The starting design is a 92-residue helical minibinder that lays its second helix across the strands of a cold-shock protein from Brevundimonas, with its third helix touching a neighboring loop.

Target: MDFDELVRIGWSPTLWKEEAAMPTGTLKFVSPDGRFGMISRDDKAPKVFVHINEARRAGLEDLPFGARFRFDVDADTETRPQAINLERL

Starting binder: ETEIFEELFRKAERKLLKARGNPRKVRKIAREMYNEMDYVFAEMMDELIEEMEKNEELKEELEEEKEEITKAYYRARSLLNRLFEYVLSQSQ

Co-folded model of the target and the binder:
């Protein structure tokens, strides 16, 4: 399948770049009270902290262990980066 | 390992007592210290879980350490809750 065929069926180089820039990963640690956890990233970057408030903003009731997410990393904090704009996969 | 949560609580104690009488500053400091305790705990637990997965021989020992860290975290959170309520009540 060549490039012209991919474009015809809706594939886009711009769409590919945009999606490839957004990290994905798996929730590998959830605190005993369920209020926060750590996401293991597919791109092997260091794990990222996530708070349940971000899950709630995405329409989830909890942080389910093993759930897969697409997310942004907020590195604009004074101390430590965390996952924001969660989207459950 | 568990000493970090006592250190975080003592840090919070110093900051909150210094800010008493200023409810906005007290709430900001408390939020920052809760977040720091949560982040440190999550990092420590994640590291322990990874080590347990790599090293079956140490699993029981690491489970004990995981329990001790969890106890220390919740004790520090409980103390911070009580300190925060006390200091905030002095601001009103």
């Amino acid at each position: 399948m060549d490039f012209d065929e991919l474009v015809r069926i809706g594939w886009s180089p711009t769409l590919w770049k945009e999606e490839a820039a957004m990290p994905t990963g798996t929730l590998k640690f959830v605190s005993p009270d369920g209020r926060f956890g750590m996401i293991s990233r597919d791109d092997k970057a260091p794990k990222v902290f996530v708070h349940i408030n971000e899950a709630r903003r995405a329409g989830l009731e909890d942080l389910p262990f093993g759930a897969r997410f697409r997310f942004d990393v907020d590195a604009d904090t004074e101390t430590r980066p965390q996952a924001i704009n969660l989207e459950r996969l | 390992e568990t000493e970090i949560f006592e250190e975080l609580f003592r840090k919070a104690e110093r900051k909150l007592l210094k800010a008493r009488g200023n409810p906005r500053k007290v709430r900001k400091i408390a939020r920052e210290m809760y977040n720091e305790m949560d982040y440190v705990f999550a990092e420590m637990m994640d590291e322990l879980i990874e080590e347990m997965e790599k090293n079956e021989e140490l699993k029981e020992e690491l489970e004990e350490e995981k329990e001790e860290i969890t106890k220390a975290y919740y004790r520090a959170r409980s103390l911070l809750n009580r300190l925060f309520e006390y200091v905030l009540s002095q601001s009103q």

Binder A42 sits amid the target's F29, F36, M38 and F49, flanked by binder Y39, F41, M45 and I49. Around this hydrophobic patch, binder D38 forms a salt bridge with target R35, and binder D46 and E50 pair with target K47. All structures here are predicted, and every outcome is computed from them rather than measured.

Round 1 tries F84Y, which ranks about the same as the starting design. Neither ring keeps steady contact with the target from this spot on helix 3, so the added hydroxyl has no obvious partner. The starting design remains the current lead.

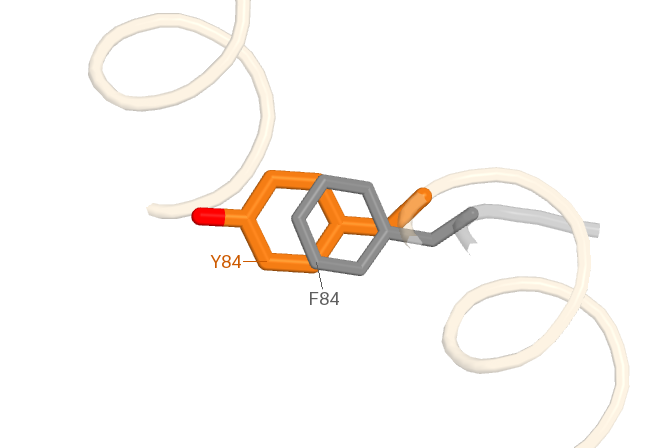
F84Y, with no target residue near enough to draw; close-ups show the old side chain in gray, the new in orange and target residues in blue. Here and below, any dashes link polar atoms that lie close in one sampled model; the text counts only contacts that most of the models share.

In round 2, D38Q+F41L+D46S is expected to enhance affinity and becomes the current lead. On helix 2, Q38 still lies against target F36 and F49 but gives up the salt bridge to R35. L41 keeps target F36 and loses P32, while S46 stays against target M38 and K47 without the charge pairing. Elsewhere, binder E53 gains a salt bridge to target K28, binder R77 no longer sits near the like-charged R35, and binder Y39 and Y73 lose hydrogen bonds. No single replacement can take the credit.

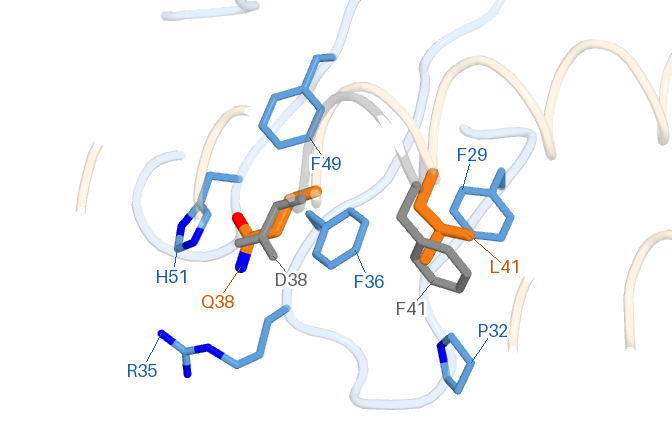
D38Q and F41L beside target F29, P32, R35, F36, F49 and H51.

Round 3 brings E43L, which ranks better and is carried forward. The glutamate's salt bridge with target R80 gives way to a leucine resting on target M38. Binder Y39 now reaches M38 too, and binder I49 and E50 pick up target F65 and K28. Extending the hydrophobic patch seems to be worth more than that charge pair.

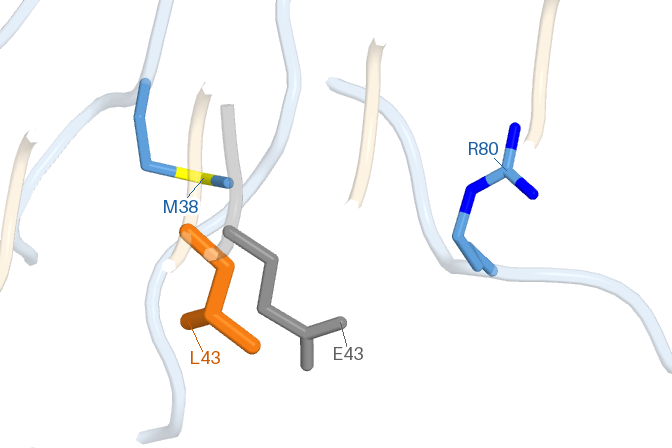
E43L with target M38 and R80.

E47A+T70Q, in round 4, ranks far worse and is dropped. Binder position 47 trades its salt bridge with target K47 for a contact with target I9. On helix 3, T70 only grazes target P32, and Q70 does little more against F29 and P32. The lost charge pair is a plausible cause, though the two replacements are not separated.

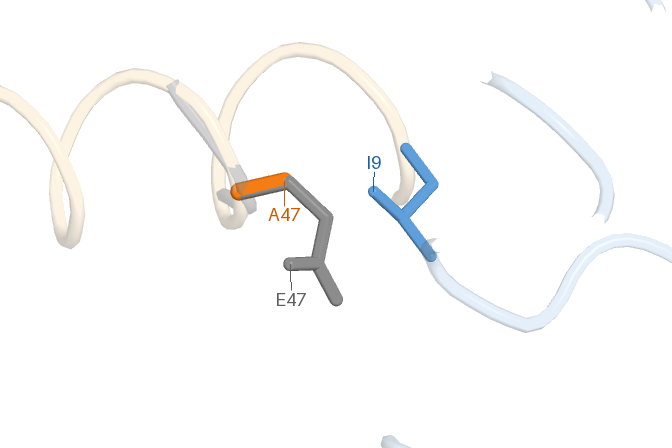
E47A near target I9, with the old binder laid onto the new pose.

Round 5's Q38M is expected to reduce affinity, so the current lead stands. Methionine touches the same target F36 and F49 as glutamine, and the contacts do not explain the decline. A polar side chain may simply suit this site near target R35 better.

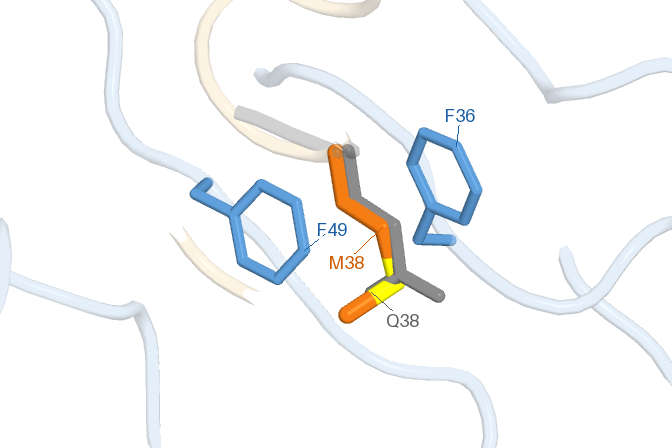
Q38M against target F36 and F49.

Round 6 combines E36R+A42H+E50I, ranks far worse and is discarded. No reliable pose emerges, so only the old contacts can guide us. Binder E36 pairs with target R80, which an arginine would tend to repel. A42 sits in the hydrophobic center, where histidine adds bulk and polarity. E50 hydrogen-bonds to target S40 and pairs with K47, neither of which an isoleucine side chain can do. Any of these could be responsible.

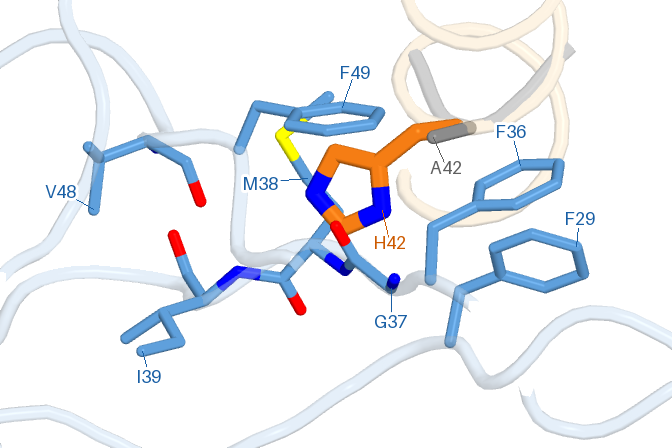
A42H laid onto the earlier pose, among target F29, F36, G37, M38, I39, V48 and F49.

With E47W+T70W in round 7, predicted affinity falls sharply, and the current lead is kept. W47 abandons the salt bridge to target K47 for target M1 and I9, while W70 leans on target F29 and P32. The pose shifts: the binder's N-terminus meets the target's, but binder L41 loses target F29, Y74 loses P32, and R77 loses a salt bridge to D33. The new contacts apparently do not make up for the disturbed fit.

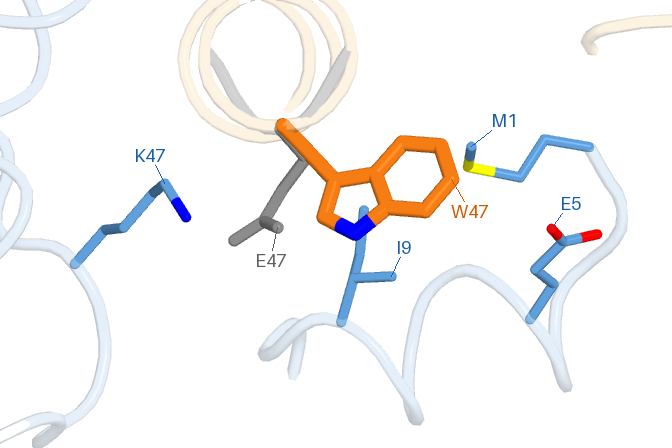
E47W with target M1, E5, I9 and K47, the old binder laid onto the new pose.

Round 8 tests E50Q, which ranks far worse and is set aside. The glutamate lies against target K28, hydrogen-bonds to S40 and forms a salt bridge with K47, whereas glutamine keeps only a hydrogen bond to K47. Since the two side chains are nearly the same size, the negative charge near these lysines is probably what matters.

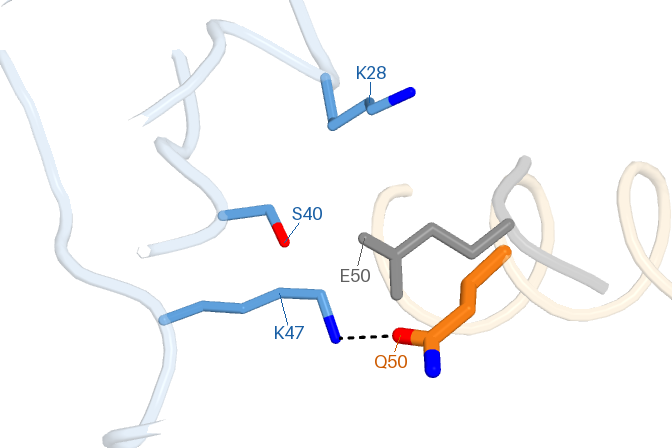
E50Q with target K28, S40 and K47.

L43V, in round 9, is expected to reduce affinity greatly and is not kept. Valine still touches target M38, but binder Y39 loses M38, E36 loses its bridge to R80, and E50 loses K28. Hydrophobicity alone seems insufficient here. Leucine reaches farther and suits a helix better than beta-branched valine, which may help seat its neighbors.

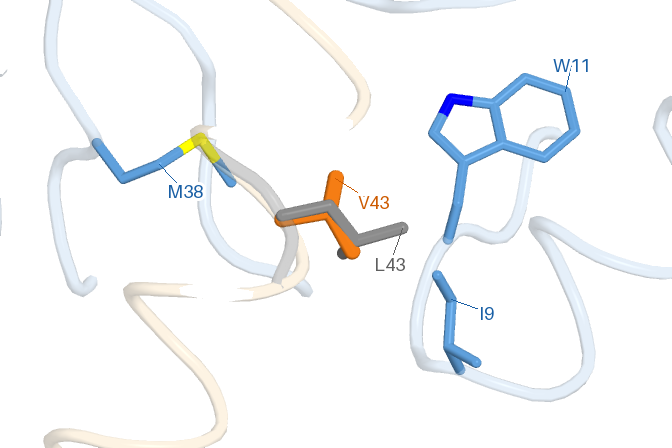
L43V with target I9, W11 and M38, the old binder laid onto the new pose.

Round 10 makes L41Y, which ranks better and becomes the current lead. Leucine by now contacts target F29 and F36, and tyrosine keeps both while adding P32. A broad aromatic ring plausibly covers this surface of phenylalanines and proline more fully.

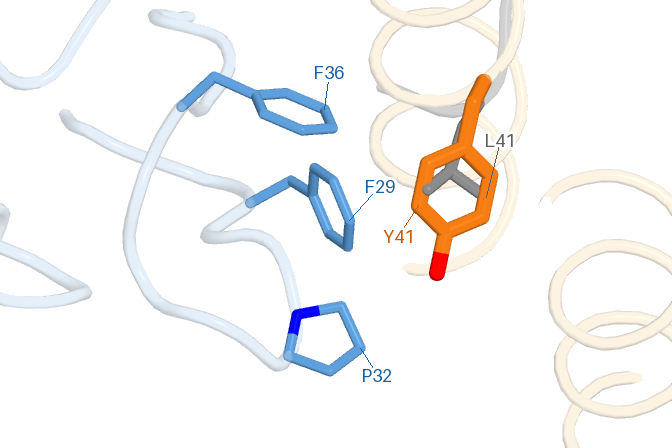
L41Y against target F29, P32 and F36.

In round 11, A42K ranks far worse, leaving the current lead in place. Alanine nestles among target F29, F36, M38 and F49, while the lysine variant yields no trustworthy pose. There is probably neither room for the long chain nor a partner for its charge.

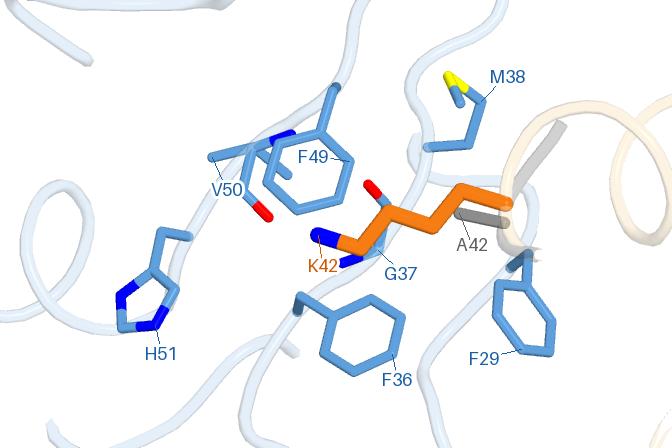
A42K laid onto the earlier pose, among target F29, F36, G37, M38, F49, V50 and H51.

Round 12's A42L+E47D+I49D brings a large drop in predicted affinity and is also discarded. The complex cannot be modelled with confidence. Leucine may crowd the alanine's site, aspartate shortens the side chain that pairs with target K47, and D49 puts a charge where isoleucine meets target F29. Their separate effects are unknown.

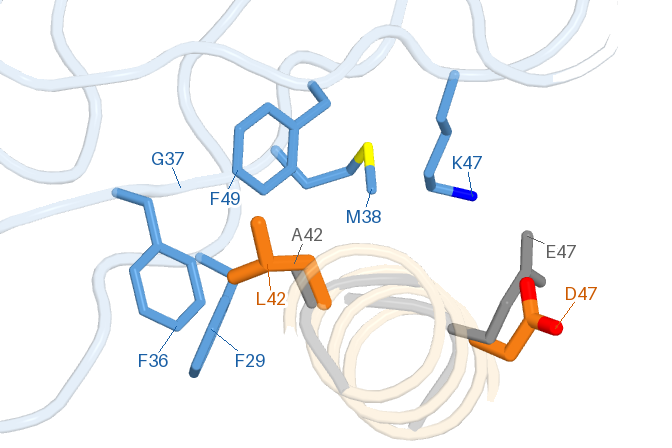
A42L and E47D laid onto the earlier pose, with target F29, F36, G37, M38, K47 and F49.

Y41K, in round 13, ranks far worse, so tyrosine stays. The ring covers target F29, P32 and F36, and with lysine the prediction finds no dependable placement. A flexible, charged chain is likely a poor match for that nonpolar surface.

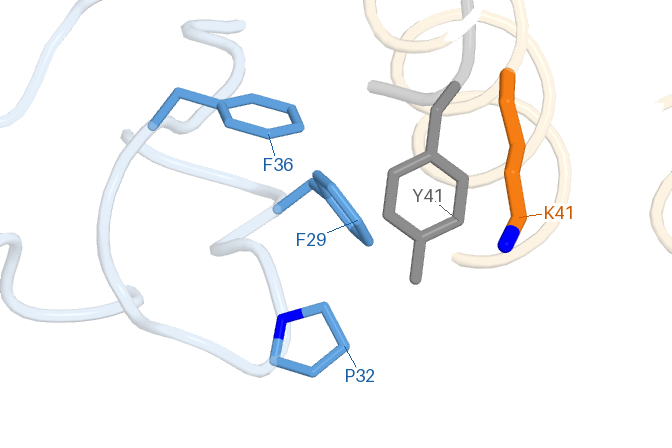
Y41K with target F29, P32 and F36.

Round 14 pairs Q38D+S46A, which is expected to enhance affinity and becomes the current lead. D38 restores the salt bridge with target R35 while staying against F36 and F49. A46 touches target M38 and K47 as serine does, but is less polar and favors a helix more. Binder L43 gains contact with target K47, although binder R77 is again near R35. Either replacement could drive the gain.

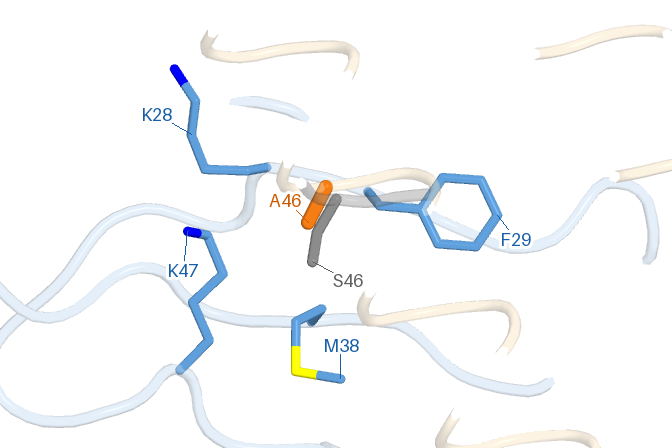
S46A with target K28, F29, M38 and K47.

For round 15, A46W ranks far worse and is dropped. Tryptophan adds target K28 and S40 to the alanine's contacts, and binder Y73 and Y74 gain hydrogen bonds to target R35 and D33. However, binder Y39 loses target M38, Y41 loses F29 and L43 loses K47. The bulky ring seems to wedge helix 2 away from its closest fit.

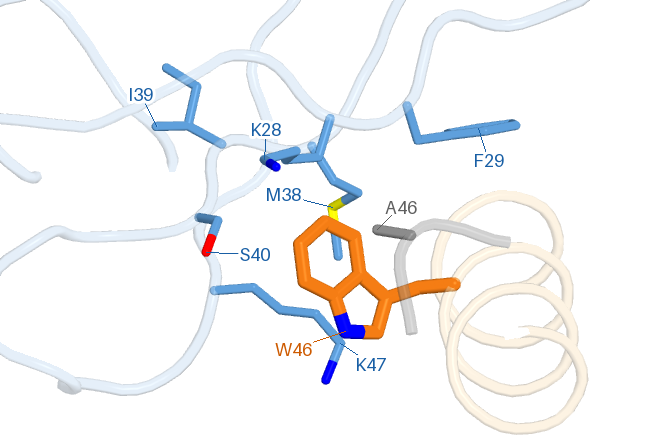
A46W with target K28, F29, M38, I39, S40 and K47.

Round 16 tries E32K, which leaves the ranking essentially unchanged and is not adopted. Binder E32 has no steady target contact, and lysine only brushes target E78, apparently too lightly for the opposite charges to matter.

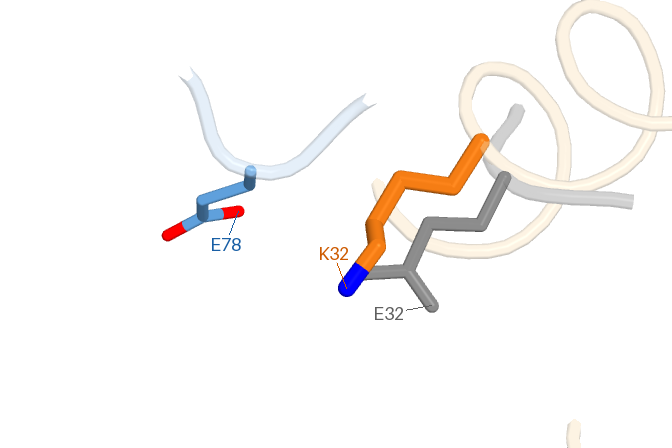
E32K near target E78.

The best design overall comes from round 14. It differs from the start by F41Y+E43L+D46A and ranks far better, with a confidently predicted interface.

Final binder: ETEIFEELFRKAERKLLKARGNPRKVRKIAREMYNEMDYVYALMMAELIEEMEKNEELKEELEEEKEEITKAYYRARSLLNRLFEYVLSQSQ

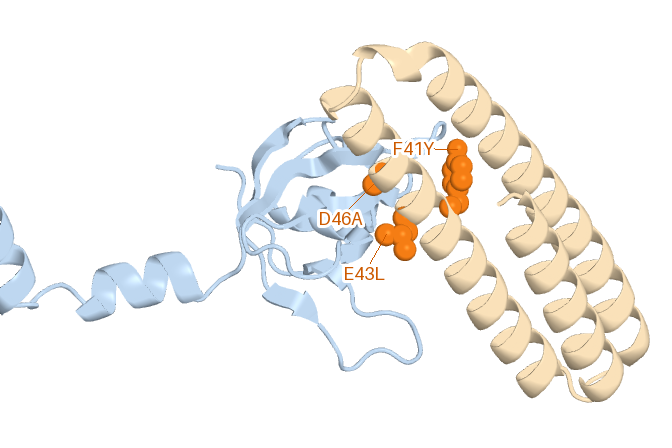
The final complex, with the target in pale blue, the binder in pale orange and side chains that differ from the start as orange spheres.

For this target, the predictions favor a helix lying close against its F29, F36, M38 and F49. On the binder, that means alanine at 42, a small side chain such as alanine at 46, an aromatic such as tyrosine at 41 and leucine at 43, with Y39, M45 and I49 completing the hydrophobic face.

Around that face, the predictions favor acidic residues opposite the target's basic ones. The evidence is clearest for binder E50, which meets target K28, S40 and K47. Binder E47, E36, D38 and E53 pair with target K47, R80, R35 and K28 respectively, though their individual value is less certain. Avoid bulk at binder 42 and 46, lysine at 41, valine at 43, methionine at 38 and loss of the charge at 50.